Student: The target is Ribonuclease I from Enterobacteriaceae: MPNTVACFGFDPDAYFGTMVRLNQEIKESEAGKFLADNYGKTVSRRDFDAAFAKSWGKENVKAVKLTCQGNPAYLTEIQISIKADAINAPLSANSFLPQPHPGNCGKTFVIDKVGY

The starting antibody Fv, numbered sequentially along its heavy (HC) and light (LC) chains, is: VH: EVQLVESGAEVKKPGASVKVSCKASGYGVADASIHWVRQAPGQRLEWMGWIFLESGRTKYSQKFQDRVTITRDTSASTAYMELSSLRSEDTAIYYCARVDEYFVLTLTGLSLIDNFYWGQGTLVTVSS VL: QSALTQPASVSGSPGQSITISCTGTSSNVGLYDAVSWFQQHPGKAPKLMLYDVSKRASGVSSRFSGSKSGNTASLTISGLQAEDEADYYCSSMTRDLIPVFGGGTKLTVL

In silico complex, binder last:
């Protein structure tokens, strides 16, 4: 069975450390705090986007794709698009790549099991 | 639709240099990269280096780093590859490829998304 | 630069399905879902067929499909046609965004 650390690339400490660092930066941002503060509650996409914008700027709200499942809609995944050459530095407003696809969560959804 | 047009074929003598241009047109992801990849007759594809068009950051293959220079013109969406001290084994088709790429972060992973758009190729022949 | 391992050749009859393998390491094929497949006819530039392991490029027939398990990616072509006869290359990316190419597979349609 291959080493799970090796599944993240040829330099496991650098790859794993990058993924963990980036997720910690998101967790500590206003968006991460919003998710933690509203665990189990129904929230609006607008309020989530405002929290993200507070840390990273309004223009970068579109870097976030939210995936939901069920009825009512439960948040199951957050995808954040990051410029290819920004991956090895601390996140800033210049790090994000807005995308046209916001996901399927609609106007409201329940914060659940996303892990922040 | 992204299209890439390379400069015309070149015939060079050993010891000379060649500079190939690659003009990208059409709409793609911001801060795309241009890769240079060559293919000698009957050989596999060989990566030479890349440049990010907006930032100008470059990376070179260790094999070519002493002889290759990749540049761009920000206003023309054009990249250039210059290979110096040419040898007969440098005879190949030189491709540029635009790569629209970005990372997607989730709680459990960091994924790279990319799409390649290839130029038509530039034949460089090195002969005495 | 290391190469990804592909069979040198595969063949099939019109209407059959074939699969081309592409084996790398945890530092490339196993690292990201950035696996691409290119078709190259003689004298032509490579043409992107699949990206992100399984997503078809614009205009590519649904007869082309892709998958990955661990460090091995696969291209499957169903309903083989004469025009599918070409060289096929896989590629992946390292952490430093350095592409690693396979050596190519010649597909013959008999």
């Amino acid at each position: 069975m291959p080493n799970t650390v090796a599944c993240f690339g040829f330099d496991p400490d650098a790859y794993f450390g990058t993924m963990v660092r980036l997720n910690q930066e998101i967790k500590e941002s206003e968006a991460g705090k919003f998710l933690a503060d509203n665990y189990g509650k129904t929230v609006s996409r607008r309020d989530f986007d405002a929290a993200f914008a507070k840390s990273w700027g309004k223009e970068n709200v579109k870097a976030v794709k939210l995936t939901c499942q069920g009825n009512p809609a439960y948040l199951t995944e957050i995808q954040i698009s990051i410029k290819a050459d920004a991956i090895n530095a601390p996140l800033s407003a210049n790090s994000f790549l807005p995308q046209p696809h916001p996901g399927n969560c609609g106007k409201t959804f329940v914060i659940d099991k996303v892990g922040y | 639709e992204v299209q890439l047009v390379e400069s015309g074929a070149e015939v060079k003598k050993p010891g000379a240099s060649v500079k190939v241009s690659c003009k990208a047109s059409g709409y793609g992801v911001a801060d795309a990269s241009i890769h240079w990849v060559r293919q000698a007759p009957g050989q596999r594809l060989e990566w030479m280096g890349w440049i990010f068009l907006e930032s100008g950051r470059t990376k070179y293959s260790q094999k070519f780093q002493d002889r290759v220079t990749i540049t761009r013109d920000t206003s023309a969406s054009t990249a250039y590859m210059e290979l110096s001290s040419l040898r007969s084994e440098d005879t190949a088709i030189y491709y540029c490829a635009r790569v629209d790429e970005y990372f997607v972060l989730t709680l459990t992973g960091l994924s790279l998304i990319d799409n390649f758009y290839w130029g038509q190729g530039t034949l460089v022949t090195v002969s005495s | 630069q290391s190469a990804l391992t592909q069979p040198a050749s595969v063949s099939g009859s019109p209407g059959q399905s074939i699969t081309i393998s592409c084996t790398g390491t945890s530092s490339n094929v196993g690292l990201y879902d950035a696996v691409s497949w290119f078709q190259q006819h003689p004298g032509k530039a490579p043409k992107l067929m699949l990206y992100d392991v399984s997503k078809r490029a614009s205009g590519v027939s649904s007869r082309f499909s892709g998958s990955k398990s661990g460090n091995t990616a696969s291209l499957t072509i169903s309903g083989l046609q004469a025009e599918d006869e070409a060289d096929y290359y896989c590629s992946s990316m390292t952490r430093d965004l350095i592409p690693v190419f396979g050596g190519g597979t010649k597909l013959t349609v008999l």

Tutor: All the structures and shifts in binding here are computed predictions, not measurements.

Student: The first round is HC L105I. Leu105 rests against target Leu22, Asn23 and Ile82, with a backbone hydrogen bond to Ile80. Tighter, looser or the same?

Tutor: Looser, by prediction. Isoleucine keeps those contacts and adds packing with target Met19 and Ile80, but the binder shifts, parting HC Leu107 from target Gly115 and HC Leu110 from target Ile87. Branching nearer the backbone may fit poorly here, so leucine stays.

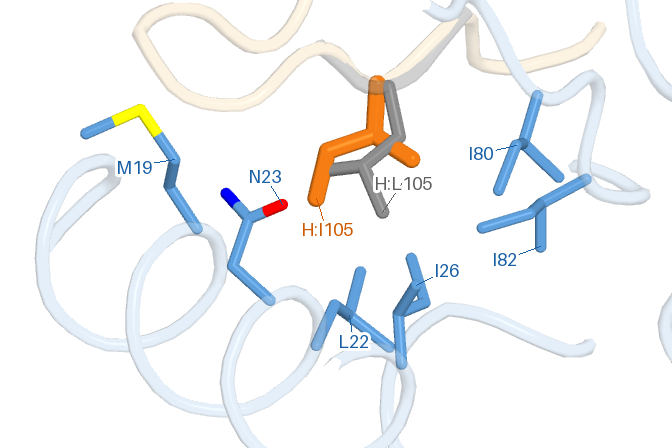
HC L105I near target Leu22, Asn23, Ile80 and Ile82, with the old side chain gray, the new one orange and target residues blue. Each close-up shows one of several predicted models, with close polar atoms joined by dashes; only those that persist from model to model count as bonds in the text.

Student: Next come LC L31F and D96E. Leu31 touches target Tyr15, while Asp96 has no lasting contact. Does the pair favor or disfavor binding?

Tutor: It disfavors predicted binding and is dropped. Neither new residue holds the target steadily, the binder moves, and losses include the hydrogen bond from HC Ser55 to target Asp85. The ring may be too bulky, though the two changes cannot be separated.

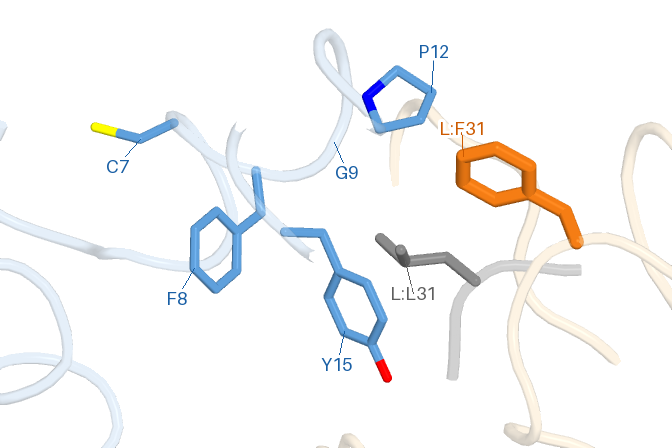
LC L31F with target Phe8, Pro12 and Tyr15.

Student: LC Arg95 lies against target Ala14. After LC R95F, is binding up, down or flat?

Tutor: Far up in the prediction, making this the best design so far. Phenylalanine covers target Ala14, Tyr15 and Thr18, although LC Tyr32 eases off that tyrosine. This helical patch probably prefers a hydrophobic side chain to a charged one.

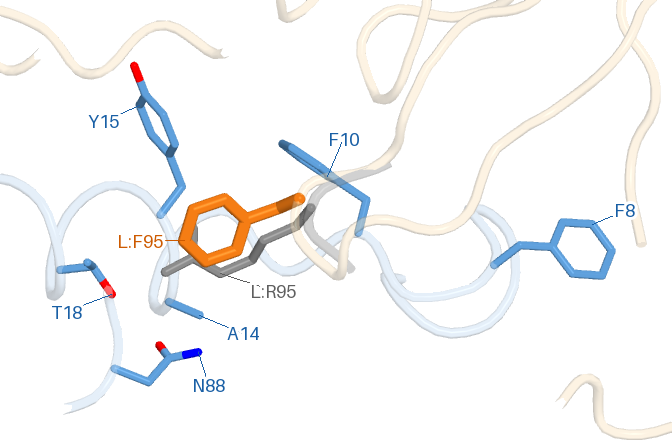
LC R95F with target Ala14, Tyr15 and Thr18.

Student: Now take HC R57S and T108S with LC Y32F. Arg57 forms a salt bridge with target Asp85, Thr108 grazes target Met19, and Tyr32 brushes target Tyr15. Better binder, worse or equivalent?

Tutor: A better predicted binder, so all three carry forward. HC Ser57 lets go of the target, HC Ser108 still only grazes it, and LC Phe32 settles against target Tyr15. HC Glu54 gains a salt bridge to target Lys83 and LC Leu97 meets target Ala84, while HC Leu107 loses its backbone hydrogen bond to target Asn23. Closer ring packing may help, but no single change can take the credit.

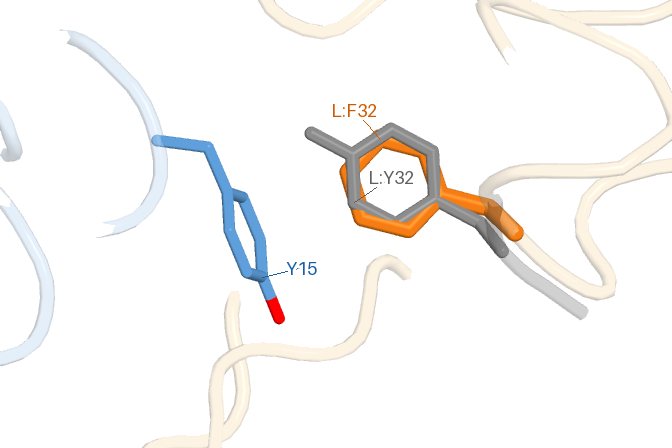
LC Y32F beside target Tyr15.

Student: HC Phe52 covers target Ala84 and Asp85, and HC Leu107 meets target Val114, Gly115 and Tyr116. Do HC F52L and L107I strengthen the hold?

Tutor: No, modelled binding gets much weaker, and neither is kept. HC Leu52 retains only target Asp85, while HC Ile107 trades target Val114 for Asn23. The HC Glu54 salt bridge and HC Ser55 hydrogen bond also disappear. The lost ring plausibly supports those neighbors, though either change could be responsible.

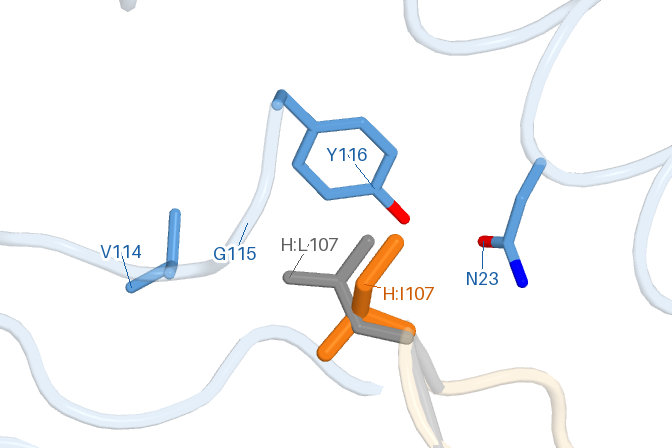
HC L107I with target Asn23, Val114, Gly115 and Tyr116.

Student: LC S27R replaces a serine touching target Phe10. What is the verdict: tighter, looser or the same?

Tutor: About the same, as computed, so serine remains. Arginine finds no stable partner, and LC Leu31 also leaves target Phe10. Those contacts seem to contribute little.

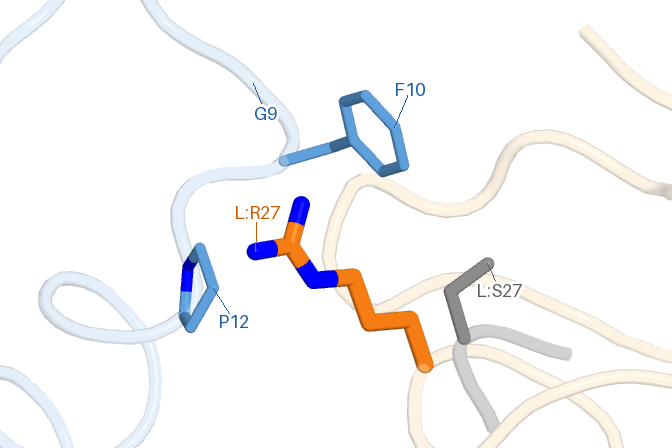
LC S27R with target Gly9, Phe10 and Pro12.

Student: Consider HC F103Y and L107A. Phe103 pairs its backbone with target Ile82 and leans on Ala84 and Ile87; Leu107 sits along target Val114 to Tyr116. Is binding favored or disfavored?

Tutor: Neither, the prediction says, and the best design so far stands. HC Tyr103 keeps the same contacts. HC Ala107 loses target Val114 but gains a backbone hydrogen bond to target Asn23. Both changes look tolerable, unless their effects cancel.

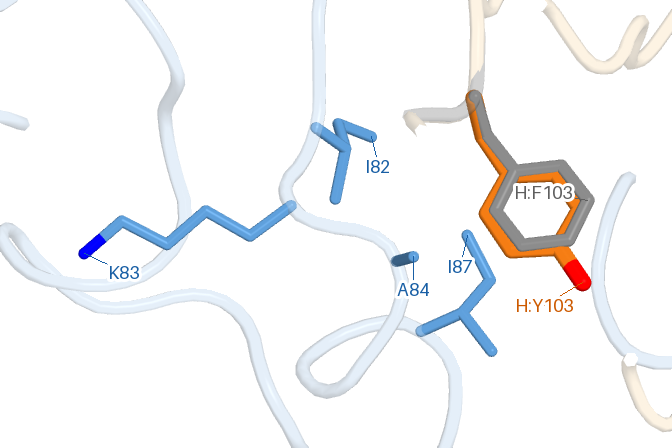
HC F103Y with target Ile82, Ala84 and Ile87.

Student: The next round pairs HC Y102F with LC S26E. Tyr102 contacts target Ser81 and Leu97; Ser26 has no regular partner on the target. Up, down or flat?

Tutor: Predicted binding is down, so both are set aside. HC Phe102 keeps those contacts and adds target Gln99, while LC Glu26 remains unengaged. The contacts do not explain the decline.

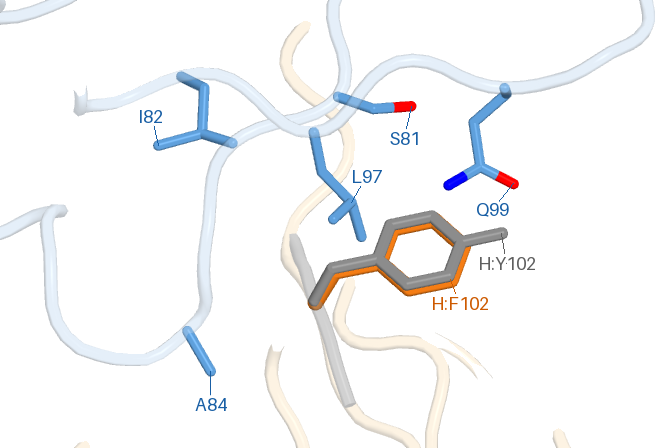
HC Y102F with target Ser81, Leu97 and Gln99.

Student: How about HC Y102H and F103P? These replace the ring on target Ser81 and Leu97 and the residue whose backbone pairs with target Ile82. Better, worse or equivalent?

Tutor: A far worse binder by prediction, and it is discarded. No reliable bound arrangement emerges, so there are no contacts to read. Proline lacks a backbone amide hydrogen and could disrupt pairing with the target strand, but histidine may contribute too.

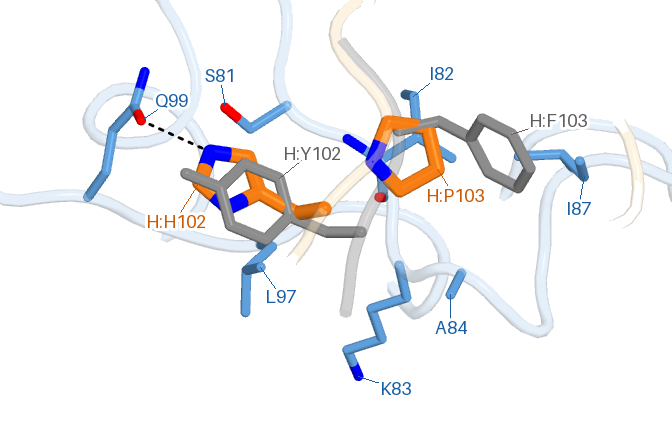
HC F103P and Y102H with target Ser81, Ile82, Ala84 and Leu97.

Student: Then come HC N115I and LC F95M. Asn115 makes no persistent target contact, while Phe95 spans target Ala14, Tyr15 and Thr18. Do they strengthen the grip?

Tutor: Yes, computed binding strengthens, giving a new best design so far. LC Met95 keeps target Tyr15 and Thr18, HC Ile115 still has no firm contact, and the HC Glu54 salt bridge goes. No added contact accounts for the gain. Flexible methionine might fit the helix better, or isoleucine might influence the shape of CDR-H3, the long HC loop.

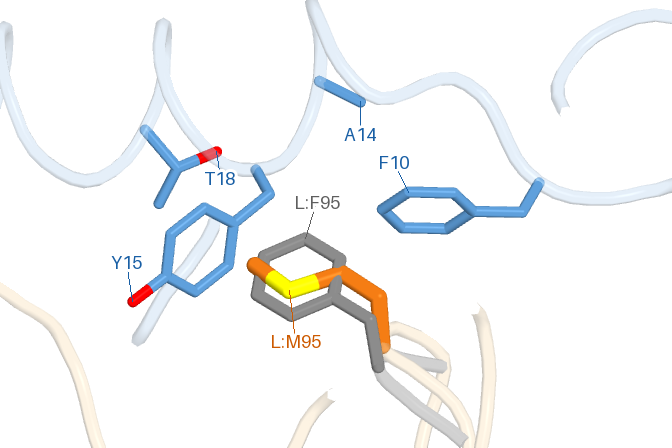
LC F95M with target Ala14, Tyr15 and Thr18.

Student: HC F52L, E101S and F103W all replace residues touching target Ala84, with Phe52 also on target Asp85 and Phe103 on target Ile82 and Ile87. Tighter, looser or the same?

Tutor: Looser in the model, so none is retained. HC Trp103 keeps its contacts and adds a hydrogen bond to the backbone of target Ala84. However, HC Leu52 and Ser101 only skim the target, and HC Ser55 loses its bond to target Asp85. Thinner packing on this target loop may outweigh the new bond.

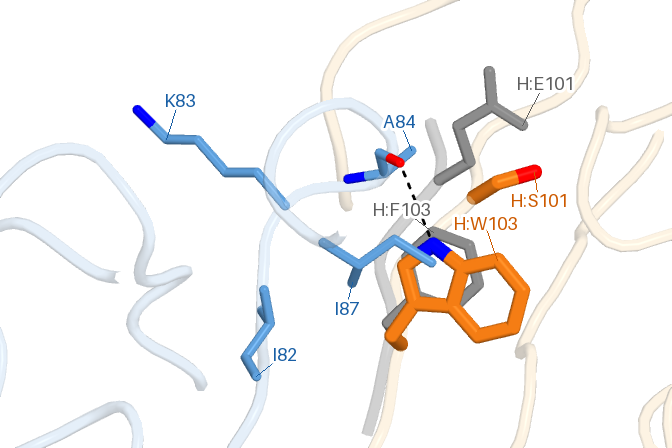
HC F103W and E101S with target Ile82, Ala84 and Ile87.

Student: HC F103R alone replaces the ring lying on target Ala84 and Ile87. Does that favor or disfavor binding?

Tutor: It strongly disfavors predicted binding, and phenylalanine stays. Arginine preserves the backbone bond and both packing partners, yet HC Phe52, Ser55 and Tyr102 lose contacts with target Ala84, Asp85 and Ser81, respectively. A charge on this nonpolar patch probably unsettles the surrounding fit.

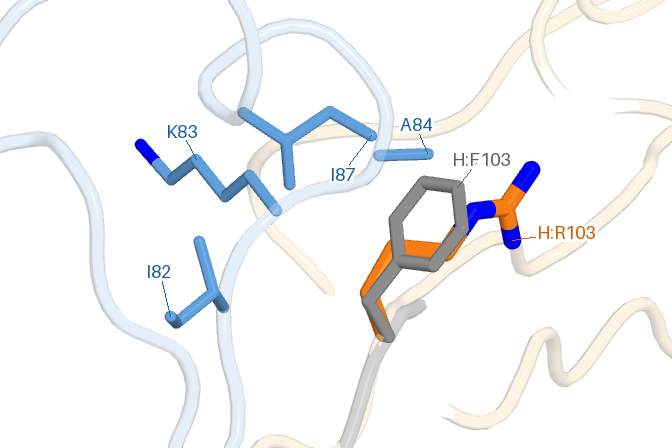
HC F103R with target Ile82, Lys83, Ala84 and Ile87.

Student: HC Glu101 sits against target Ala84. Up, down or flat after HC E101V?

Tutor: Essentially flat, as modelled, so the change is not adopted. Valine touches the same alanine, suggesting that this contact does not need a charge.

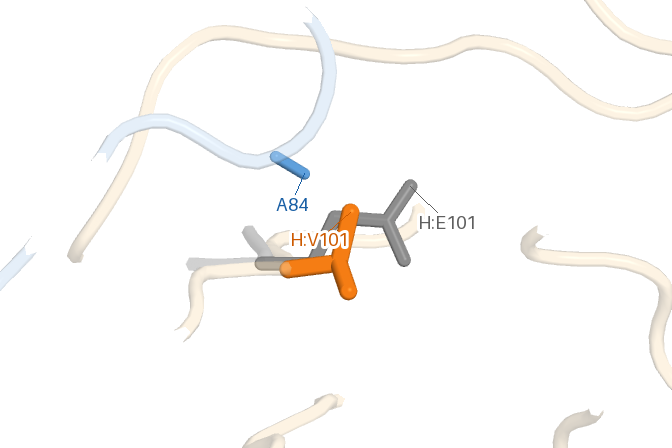
HC E101V beside target Ala84.

Student: Now evaluate HC F52Y, Y102F and F103Q. On the target, the first old ring meets Ala84 and Asp85, the second Ser81, Leu97 and Gln99, and the third Ala84 and Ile87. Better, worse or equivalent?

Tutor: It is expected to bind far worse and is left behind. Its placement is too uncertain to describe contacts. Polar glutamine may suit the nonpolar patch poorly, but HC Y102F also appears in an earlier setback, and HC F52Y is never tested alone.

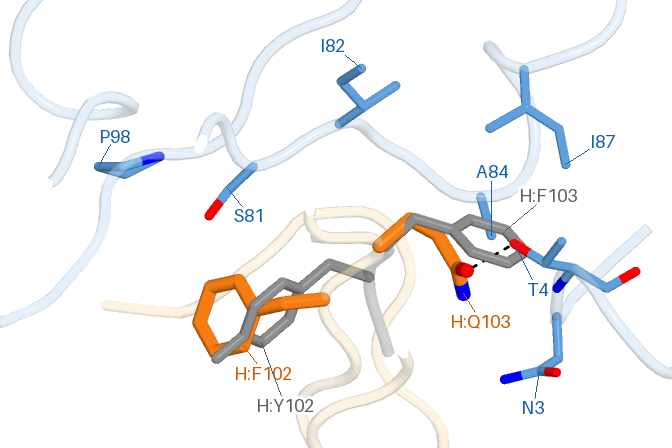
HC F103Q and Y102F with target Ser81, Ile82, Ala84 and Ile87.

Student: Take HC F52L, F103Y and V104D. Phe52 and Phe103 share target Ala84, also touching target Asp85 and Ile87 respectively, and Val104 rests on target Gln79. Is the hold stronger?

Tutor: No, predicted binding becomes much weaker, and these are rejected. HC Asp104 hydrogen-bonds to target Gln79 and Ser81, and HC Tyr103 adds target Phe8, but HC Leu52 disengages. The binder shifts, taking LC Leu31 and Phe32 off target Tyr15. The missing ring at HC 52 or the new charge beside the target strand could be the cause.

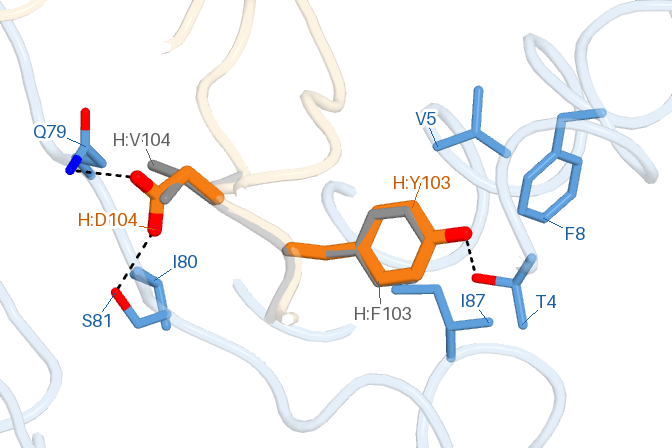
HC F103Y and V104D with target Phe8, Gln79, Ser81 and Ile87.

Student: Which design comes out best overall?

Tutor: The one from round ten, predicted to bind far better than the start, with a confidently modelled interface. It carries HC R57S, T108S and N115I, plus LC Y32F and R95M: VH: EVQLVESGAEVKKPGASVKVSCKASGYGVADASIHWVRQAPGQRLEWMGWIFLESGSTKYSQKFQDRVTITRDTSASTAYMELSSLRSEDTAIYYCARVDEYFVLTLSGLSLIDIFYWGQGTLVTVSS VL: QSALTQPASVSGSPGQSITISCTGTSSNVGLFDAVSWFQQHPGKAPKLMLYDVSKRASGVSSRFSGSKSGNTASLTISGLQAEDEADYYCSSMTMDLIPVFGGGTKLTVL

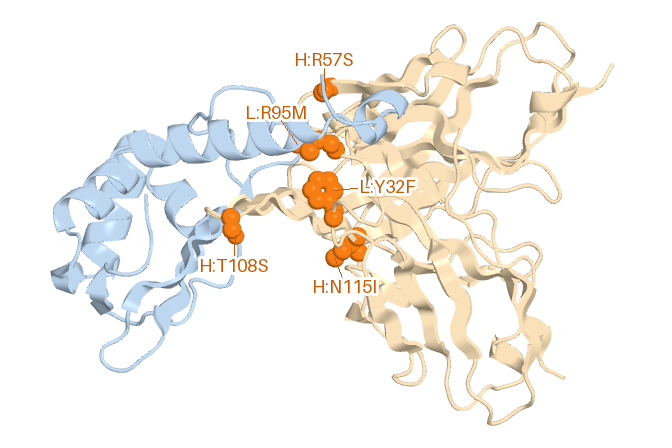
The whole final complex, with the target pale blue, the binder pale orange and side chains that differ from the start as orange spheres.

Student: So what does this target want from a binder?

Tutor: The predictions favor a CDR-H3 that pairs with the target strand, the backbones of HC Phe103 and Leu105 bonding to target Ile82 and Ile80. They prefer an aromatic ring at HC 103 and leucine over isoleucine at HC 105. The target helix around Tyr15 takes hydrophobic partners: HC Leu110 and LC Leu31, Phe32 and Met95. Replacing arginine with a hydrophobic residue at LC 95 is the clearest single gain.

Keeping HC Phe52, Tyr102 and Val104 also looks favorable, though that evidence comes from combined changes, while HC 101 and LC 27 appear more forgiving. The predictions argue against arginine at HC 103, probably proline and glutamine too, and against extra local contacts that come at the cost of the neighboring fit.